# Antibody Fv variants against a gammaproteobacterial DUF600 family protein

Target sequence: MENIDTLYLSIARNIINNTSSSWDSAEINAEVFDGTVKLKGGYHCNNIFTTFKFRHFDRKIISDFESIHLITTENLDNNWNRAKFTLEPSGDFNMEFEWDQELADEIERLNNE

Starting Fv, numbered sequentially along each chain: VH: QVQLQESGPGLVKPSETLSLTCTVSGFSSQLQLDHWVRQAPGKGLEWLGVIWHTSGTKYNTPFTSRLTISVDTSKNQFSLKLSSVTAADTAVYYCARSLLLEGMHWGQGTLVTVSS VL: EIVLTQSPDFQSVTPKEKVTITCRASQSVRKDFHWYQQKPDQSPKLLIKHATTLVSGIPSRFSGSGSGTDFTLTINSLEAEDAATYYCQQDYDSPTTFGQGTKLEIK

Computed backbone of the complex, before any changes:
């Protein structure tokens, strides 16, 4: 299991390799549930948002989010199913975790069909 | 701009511990990587290791038993300790900082000679 | 570990000529790749980041190209102050590694 700081760096590397040479901010929104990771995101440059083509990312991005979920939820009372990673060219980042109950209810509904 | 300055003894006796400190001024960020690199006289660059975000270290394989890199974030400093030195450890030692994957910005270097 | 092999090891060049230095990685490093210049008795100086991006303050005669395994540093019209040793670096995988260096001299 990688150290969480190494996982943040790995995500940042993937982002930087998929932005233009001039960019202002980037984000990845992840849904993590039942061993599945779904990603959306993009970057801003001069007030224009460009979505990522995740097929161009190193596939490690999936295991990075899986590993972060495992590390950050080892205590059951701190679970989450959404994460937002934001990155600036300065190297400053933020990771926000969220429990989305509507997502959880939908997943449970689909599983009981 | 980022400026880095190495400090420490220039002469170390064999079998003792080489100890250096890098003082950094200027910008810092959460994904900064703080490196030590050395260059033996007339030779190329040899990466020793890196530290990031208080807890992450990686050391080059030949040095894993002898090398410790540490950080003091309150002083914007990071340090190198290399134990059990021999003449083969004589080199110019550089500290460097990289932000994300933007490459390294280097200190001026300090020559450390291992001799009796 | 990823081995970087530079070519040539040494080159003596007439001023104003175009200089090309290559670096080959033993496996893909995508664009996690940088070029440095080191003059005698000085520390290395970053020239090109992310394979192709010229660092602020570096003369425009320097350029970088490549992705994956094959990378090139170009000096489009050599100046006397460009006499130095040039190093490539990959920062894709740990440990980060450097090429063996290319020493560039002025005829």
């Amino acid at each position: 299991m990688e150290n969480i700081d190494t996982l943040y760096l790995s995500i940042a590397r993937n982002i930087i390799n998929n932005t233009s040479s001039s960019w202002d901010s980037a984000e990845i929104n992840a849904e993590v549930f039942d061993g599945t990771v779904k990603l959306k995101g993009g970057y801003h440059c001069n007030n224009i948002f460009t979505t990522f083509k995740f097929r161009h990312f190193d596939r490690k991005i999936i295991s990075d989010f899986e590993s972060i979920h495992l590390i950050t939820t080892e205590n059951l009372d701190n679970n989450w199913n959404r994460a937002k990673f934001t990155l600036e060219p300065s190297g400053d980042f933020n990771m926000e975790f969220e429990w989305d109950q509507e997502l959880a209810d939908e997943i449970e509904r689909l599983n009981n069909e | 701009q980022v400026q880095l300055q190495e400090s420490g003894p220039g002469l170390v006796k064999p079998s003792e511990t080489l100890s250096l400190t890098c003082t950094v001024s200027g910008f810092s960020s959460q994904l900064q990587l703080d490196h030590w690199v050395r260059q033996a006289p007339g030779k190329g660059l040899e990466w020793l290791g890196v530290i990031w975000h208080t807890s992450g270290t990686k050391y080059n394989t030949p040095f894993t038993s002898r090398l410790t890199i540490s950080v003091d974030t309150s002083k914007n400093q990071f340090s190198l300790k290399l134990s059990s030195v021999t003449a083969a450890d004589t080199a110019v030692y550089y500290c460097a900082r990289s932000l994300l994957l933007e490459g390294m910005h280097w200190g001026q270097g300090t020559l450390v000679t291992v001799s009796s | 570990e990823i081995v970087l092999t530079q070519s040539p090891d040494f080159q003596s060049v007439t001023p104003k000529e175009k200089v090309t230095i290559t670096c080959r990685a033993s496996q893909s490093v995508r664009k996690d790749f940088h070029w440095y210049q080191q003059k005698p008795d000085q520390s290395p100086k970053l020239l090109i980041k992310h394979a192709t991006t010229l660092v602020s303050g570096i003369p425009s005669r320097f350029s970088g190209s490549g992705s994956g395994t094959d990378f090139t540093l170009t000096i489009n019209s050599l100046e006397a102050e460009d006499a130095a040793t040039y190093y490539c670096q990959q920062d894709y995988d740990s440990p980060t590694t450097f090429g063996q260096g290319t020493k560039l001299e002025i005829k």

All structures and effects on binding described here were computed, and none was measured.

## CDR-H1 and the target segment from Ser90 to Phe93

The first trial paired heavy-chain Ser29Phe with light-chain Asp91Asn. Ser29 had hydrogen-bonded to the backbone of target Ser90 and rested against target Gly91, while Asp91 held target Arg13 through a salt bridge and a backbone hydrogen bond. The variant scored below the starting design, which remained the reference, the best design so far and the base for the next swaps. No reliable pose emerged. Phenylalanine may have crowded a close backbone contact, and neutral asparagine cannot form a salt bridge, so either swap could have been responsible.

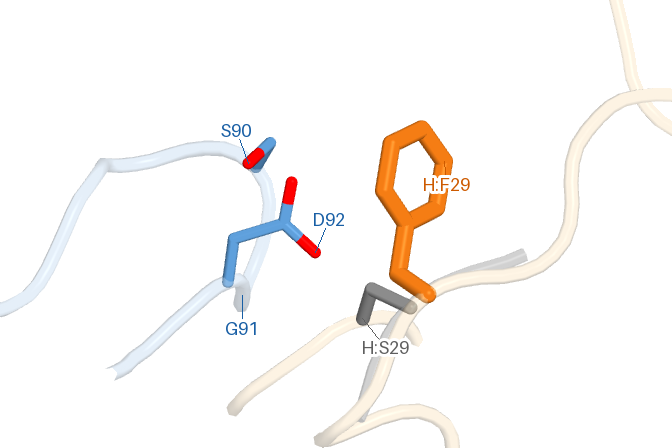
Heavy-chain Ser29Phe beside target Ser90, Gly91 and Asp92, with the old side chain gray, the new one orange and target residues blue. In every panel, a dashed line is a polar contact in that particular model; the text goes by what most predictions agree on, which may be fewer bonds.

Heavy-chain Gln30Val and Leu31Asn were tried next. Gln30 had lain against target Phe93 and hydrogen-bonded to its backbone. Leu31 had touched target Gly91 and Phe93, with its own backbone bonded to that of Gly91. Predicted affinity was far lower, and the binding geometry was uncertain. Each swap reversed the character of its position, plausibly removing a polar bond at 30 and nonpolar packing at 31.

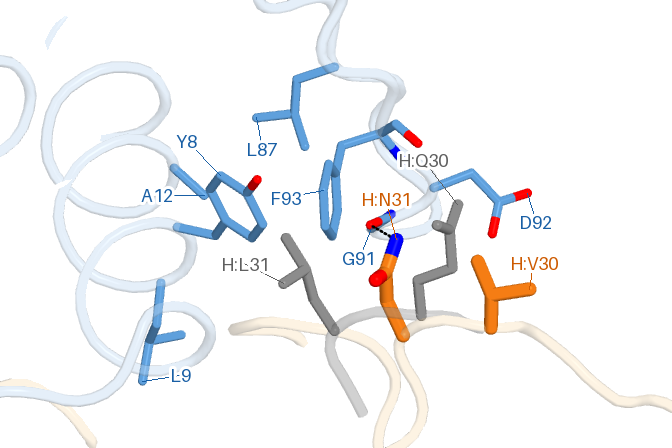
Heavy-chain Gln30Val and Leu31Asn with target Tyr8, Leu9, Gly91 and Phe93.

Another trial combined heavy-chain Ser29Asn and Gln30Ile, replacing the side chains bonded to the target backbone at Ser90 and Phe93. The modelled interface deteriorated, leaving no dependable contacts to inspect. Isoleucine has no side-chain hydrogen-bonding group, and asparagine may have reached too far to stand in for serine.

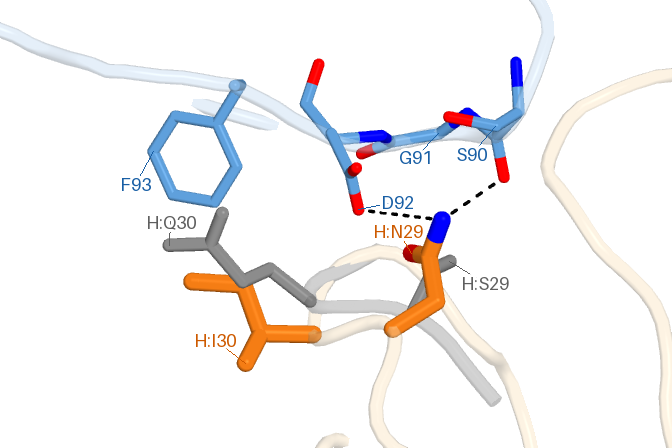
Heavy-chain Ser29Asn and Gln30Ile along target Ser90 to Phe93.

Heavy-chain Gln30Trp changed only the glutamine that met target Phe93. This variant was expected to be a much weaker binder and could not be placed with confidence. Together with the valine and isoleucine variants, it suggested that the position needs a slender polar side chain able to reach the target backbone.

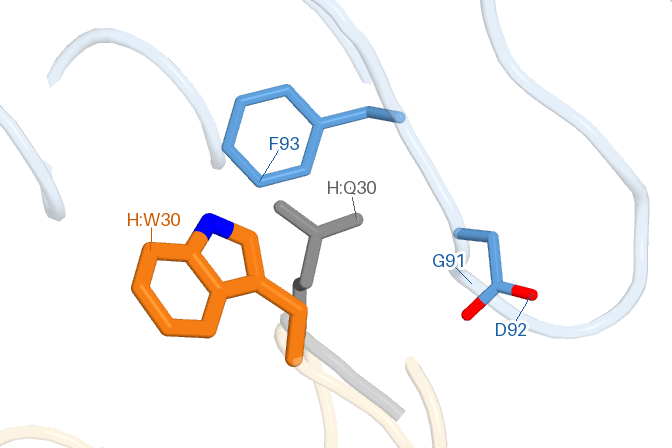
Heavy-chain Gln30Trp beside target Gly91, Asp92 and Phe93.

## CDR-H3, the light-chain loops and neighbouring contacts

Heavy-chain Glu102Thr was tested with light-chain Asp32His. Glu102 had only grazed target Pro89, whereas Asp32 had hydrogen-bonded to target Asn17. The pair was expected to reduce affinity. Loss of the Asn17 bond was a plausible cause, though the pose was unresolved and neither swap was tried alone.

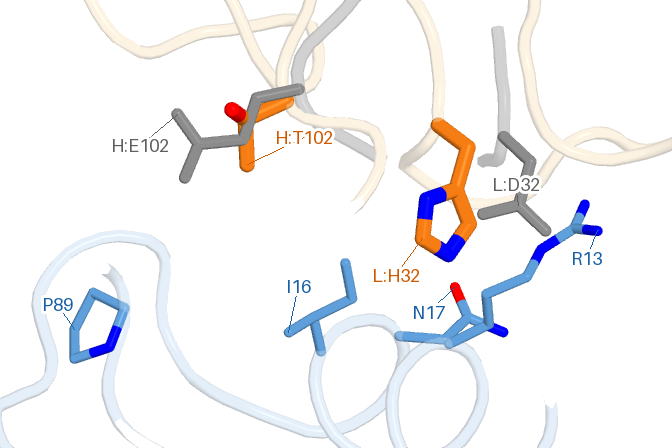
Light-chain Asp32His and heavy-chain Glu102Thr with target Arg13, Ile16, Asn17 and Pro89.

Heavy-chain Leu100Tyr and light-chain Tyr92His replaced a leucine lying against target Ile16 and Gly91 and a tyrosine hydrogen-bonded to target Asp58. Predicted affinity was about the same, and the reference was kept. Tyr100 preserved the leucine's contacts and added target Ala12, while His92 only brushed target Arg13 and Asp58. Heavy-chain Thr54 also came against target Asp5. The tyrosine ring apparently supplied suitable nonpolar surface, although small gains and losses may have cancelled.

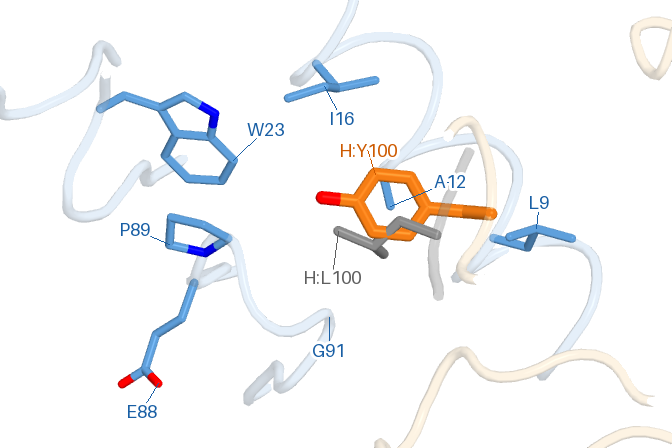
Heavy-chain Leu100Tyr among target Ala12, Ile16, Pro89 and Gly91.

Light-chain Tyr92Phe removed just the hydroxyl from the residue bonded to target Asp58. The variant scored about level with the reference and was not carried forward. Phe92 made only glancing contact with target Arg13 and Asp58, and light-chain Arg30 no longer rested on Asp58. The tyrosine's hydrogen bond therefore seemed to contribute little.

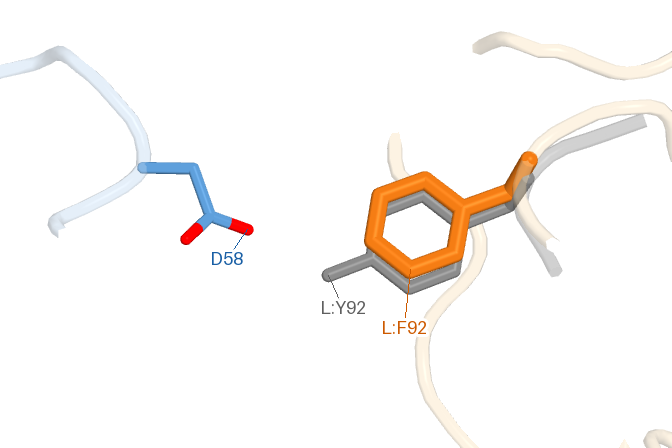
Light-chain Tyr92Phe beside target Asp58.

The next trial joined heavy-chain Phe27Tyr, at a ring touching target Ser90, with light-chain Asp91Leu, at the salt bridge to target Arg13. The modelled interface deteriorated sharply, and no trustworthy pose was found. Both variants lacking Asp91 had now fared poorly, consistent with a preference for an acid near the arginine, but each carried another swap that could have contributed.

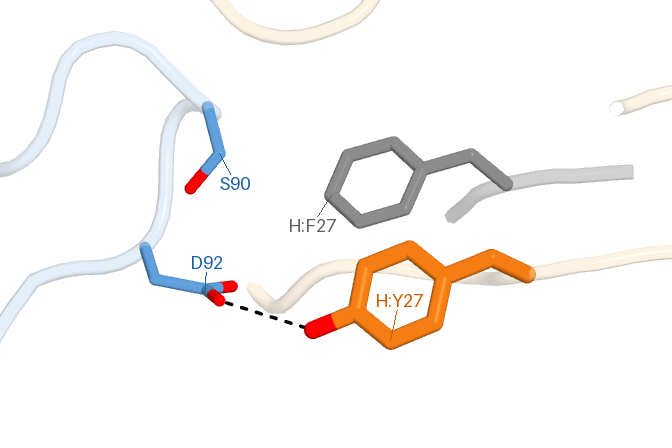
Heavy-chain Phe27Tyr beside target Ser90 and Asp92.

Heavy-chain His53Ala and light-chain Arg30Ser both shortened side chains. His53 had leaned on target Asp5, and Arg30 had touched target Asp58 and hydrogen-bonded to the backbone of target His56. Predicted affinity was essentially unchanged, so the reference stayed. Ala53 scarcely reached Asp5, and Ser30 had no lasting contact with the target, suggesting that the original contacts were dispensable.

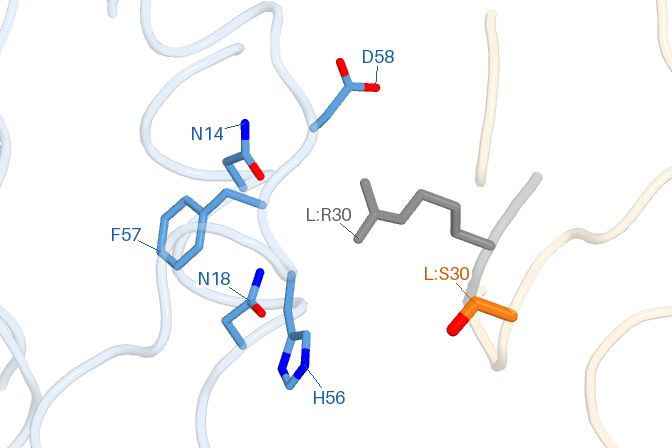
Light-chain Arg30Ser near target His56, Phe57 and Asp58.

Heavy-chain Leu100His returned to the leucine that met target Ile16 and Gly91. This single swap was expected to give a weaker binder, and its pose was uncertain. Since tyrosine had been tolerated, a ring as such was probably not the difficulty. The smaller, more polar histidine ring may have covered this nonpolar patch less well.

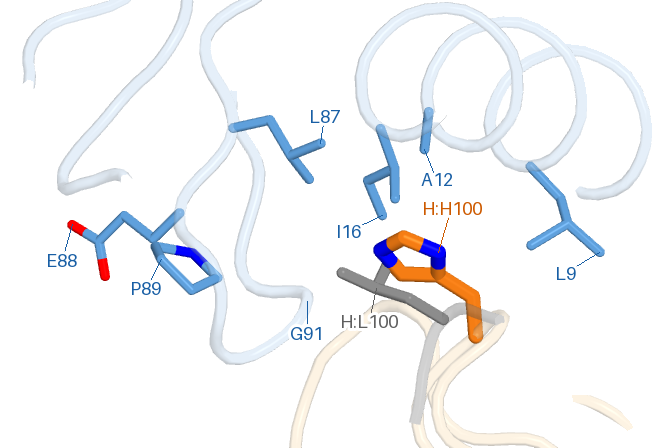
Heavy-chain Leu100His among target Ala12, Ile16, Leu87 and Gly91.

Heavy-chain Leu31Ser was combined with light-chain Arg30His. The leucine had sat against target Gly91 and Phe93, and the arginine had reached target His56 and Asp58. The variant scored far below the reference, with no convincing placement on the target. Because an earlier variant had tolerated losing Arg30, the missing leucine packing was the likelier explanation, although a penalty from histidine was not excluded.

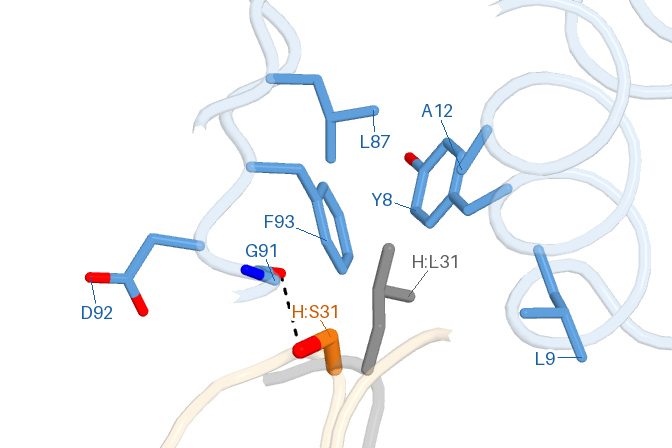
Heavy-chain Leu31Ser with target Tyr8, Leu9, Gly91 and Phe93.

## CDR-H2 and the surface around target Asp5, Thr6 and Leu9

Heavy-chain Trp52Phe came with light-chain Thr96Asp. Trp52 had covered target Asp5 and Thr6, while Thr96 had no consistent target contact. The modelled interface improved, and this variant became the reference. Phe52 kept those contacts and added target Leu9, which heavy-chain Leu31 and Leu101 now also touched, and heavy-chain Leu100 reached target Pro89. Asp96 made no stable contact. Light-chain Asp91 lost its salt bridge to target Arg13, and light-chain Tyr92 its bond to target Asp58. The smaller ring may have let the heavy chain settle around Leu9, but the swaps were not tested separately.

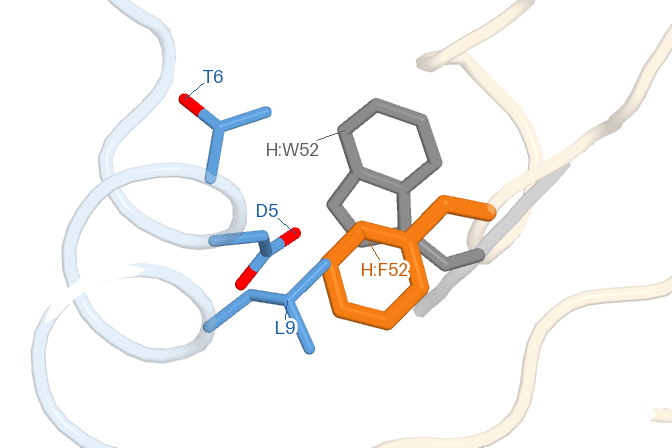
Heavy-chain Trp52Phe beside target Asp5, Thr6 and Leu9.

On that reference, heavy-chain His53Gly and Leu101Gln replaced a histidine touching target Asp5 and a leucine against target Leu9 and Arg13. Predicted affinity was lower. Neither new residue engaged the target steadily. Heavy-chain Ser55 gained a backbone hydrogen bond with target Asn3, but heavy-chain Phe27, Leu31 and Leu100 lost contact with target Ser90, Leu9 and Pro89, respectively. A polar residue at 101, a more flexible loop at 53, or both may have shifted the Fv.

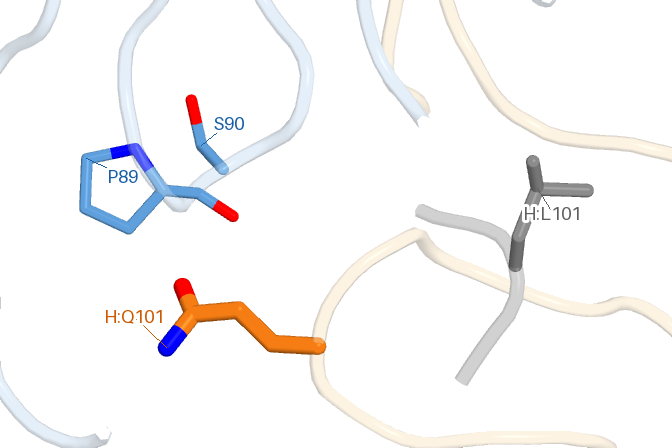
Heavy-chain Leu101Gln with target Pro89 and Ser90, the old binder overlaid on the new pose.

Heavy-chain Leu31Tyr was paired with light-chain Arg30Lys. In the reference, Leu31 nestled against target Leu9, Gly91 and Phe93, and Arg30 formed a salt bridge with target Asp58. The swaps were expected to reduce affinity greatly, and the complex had no well-defined pose. Lysine keeps the positive charge, so the more plausible reading was that tyrosine was too bulky for a site where asparagine and serine may have been too small or polar.

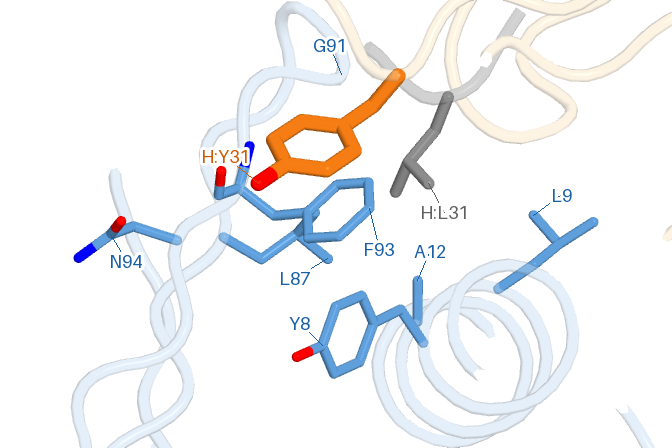
Heavy-chain Leu31Tyr among target Tyr8, Leu9, Gly91 and Phe93.

Heavy-chain Gly56Ser added a small side chain where glycine had made no regular contact with the target. Predicted affinity was much higher, and the swap joined the reference. Ser56 itself only skimmed target Asn3 and Asp5. However, heavy-chain Thr54 now touched and hydrogen-bonded to Asp5, and heavy-chain Gln30 met target Asp92. Heavy-chain His53, Leu100 and Leu101 gave up contacts with target Asp5, Pro89 and Leu9, respectively. Serine's own contacts did not explain so large a gain. It may have restrained CDR-H2 in a shape that presented Thr54 to the target carboxylate.

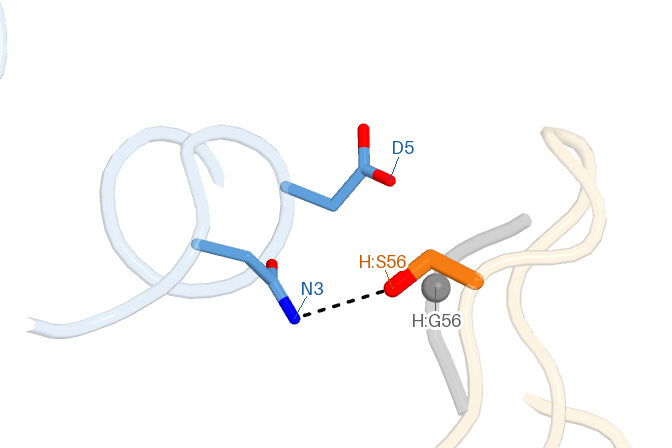
Heavy-chain Gly56Ser near target Asn3 and Asp5, the old binder overlaid on the new pose.

Heavy-chain His53Ala and light-chain Ser94Phe changed residues that had no persistent target contact in this reference. The variant was expected to be a stronger binder, and both swaps were kept. Ala53 remained unengaged, while Phe94 lay against target Thr6 and Leu9. The ring probably extended the nonpolar cover over this helix, although a contribution from alanine could not be ruled out.

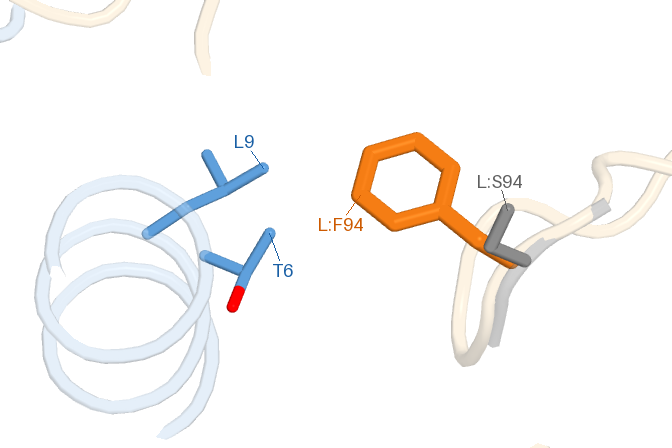
Light-chain Ser94Phe beside target Thr6 and Leu9.

## The whole interface

The best design overall carried heavy-chain Trp52Phe, His53Ala and Gly56Ser with light-chain Ser94Phe and Thr96Asp. It scored far above the starting design, and its interface was predicted with confidence.

Its sequence: VH: QVQLQESGPGLVKPSETLSLTCTVSGFSSQLQLDHWVRQAPGKGLEWLGVIFATSSTKYNTPFTSRLTISVDTSKNQFSLKLSSVTAADTAVYYCARSLLLEGMHWGQGTLVTVSS VL: EIVLTQSPDFQSVTPKEKVTITCRASQSVRKDFHWYQQKPDQSPKLLIKHATTLVSGIPSRFSGSGSGTDFTLTINSLEAEDAATYYCQQDYDFPDTFGQGTKLEIK

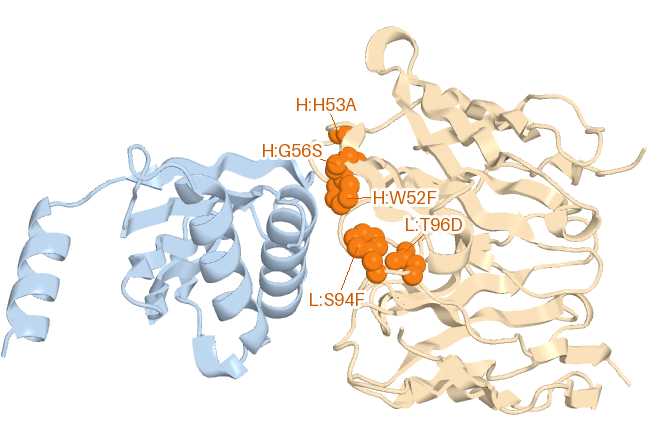
The whole final complex, with the target pale blue, the binder pale orange and side chains that differ from the start as orange spheres.

The predictions favored a binder that followed the target backbone from Ser90 to Phe93, using a small hydrogen-bonding serine at heavy-chain 29, glutamine at 30 and a medium-sized nonpolar leucine at 31. They also favored nonpolar cover over the target helix. Phenylalanines at heavy-chain 52 and light-chain 94 met target Thr6 and Leu9, and leucines at heavy-chain 100 and 101 covered target Ala12, Arg13 and Ile16 between them, with tyrosine tolerated at 100.

Around this packing, the favored design offered polar partners: heavy-chain Thr54 and Ser56 for target Asp5, light-chain Asp32 for target Asn17, and light-chain Asp91 for target Arg13, a salt bridge present again in the final model. Heavy-chain 53 and light-chain 30 and 92 appeared more forgiving.

The predictions argued most directly against tryptophan at heavy-chain 30, histidine at heavy-chain 100 and leaving glycine at heavy-chain 56. Less certainly, because the swaps came in pairs, they disfavored enlarging heavy-chain Ser29, placing polar or bulky residues at heavy-chain 31, making heavy-chain 101 polar, and removing the acids at light-chain 32 and 91.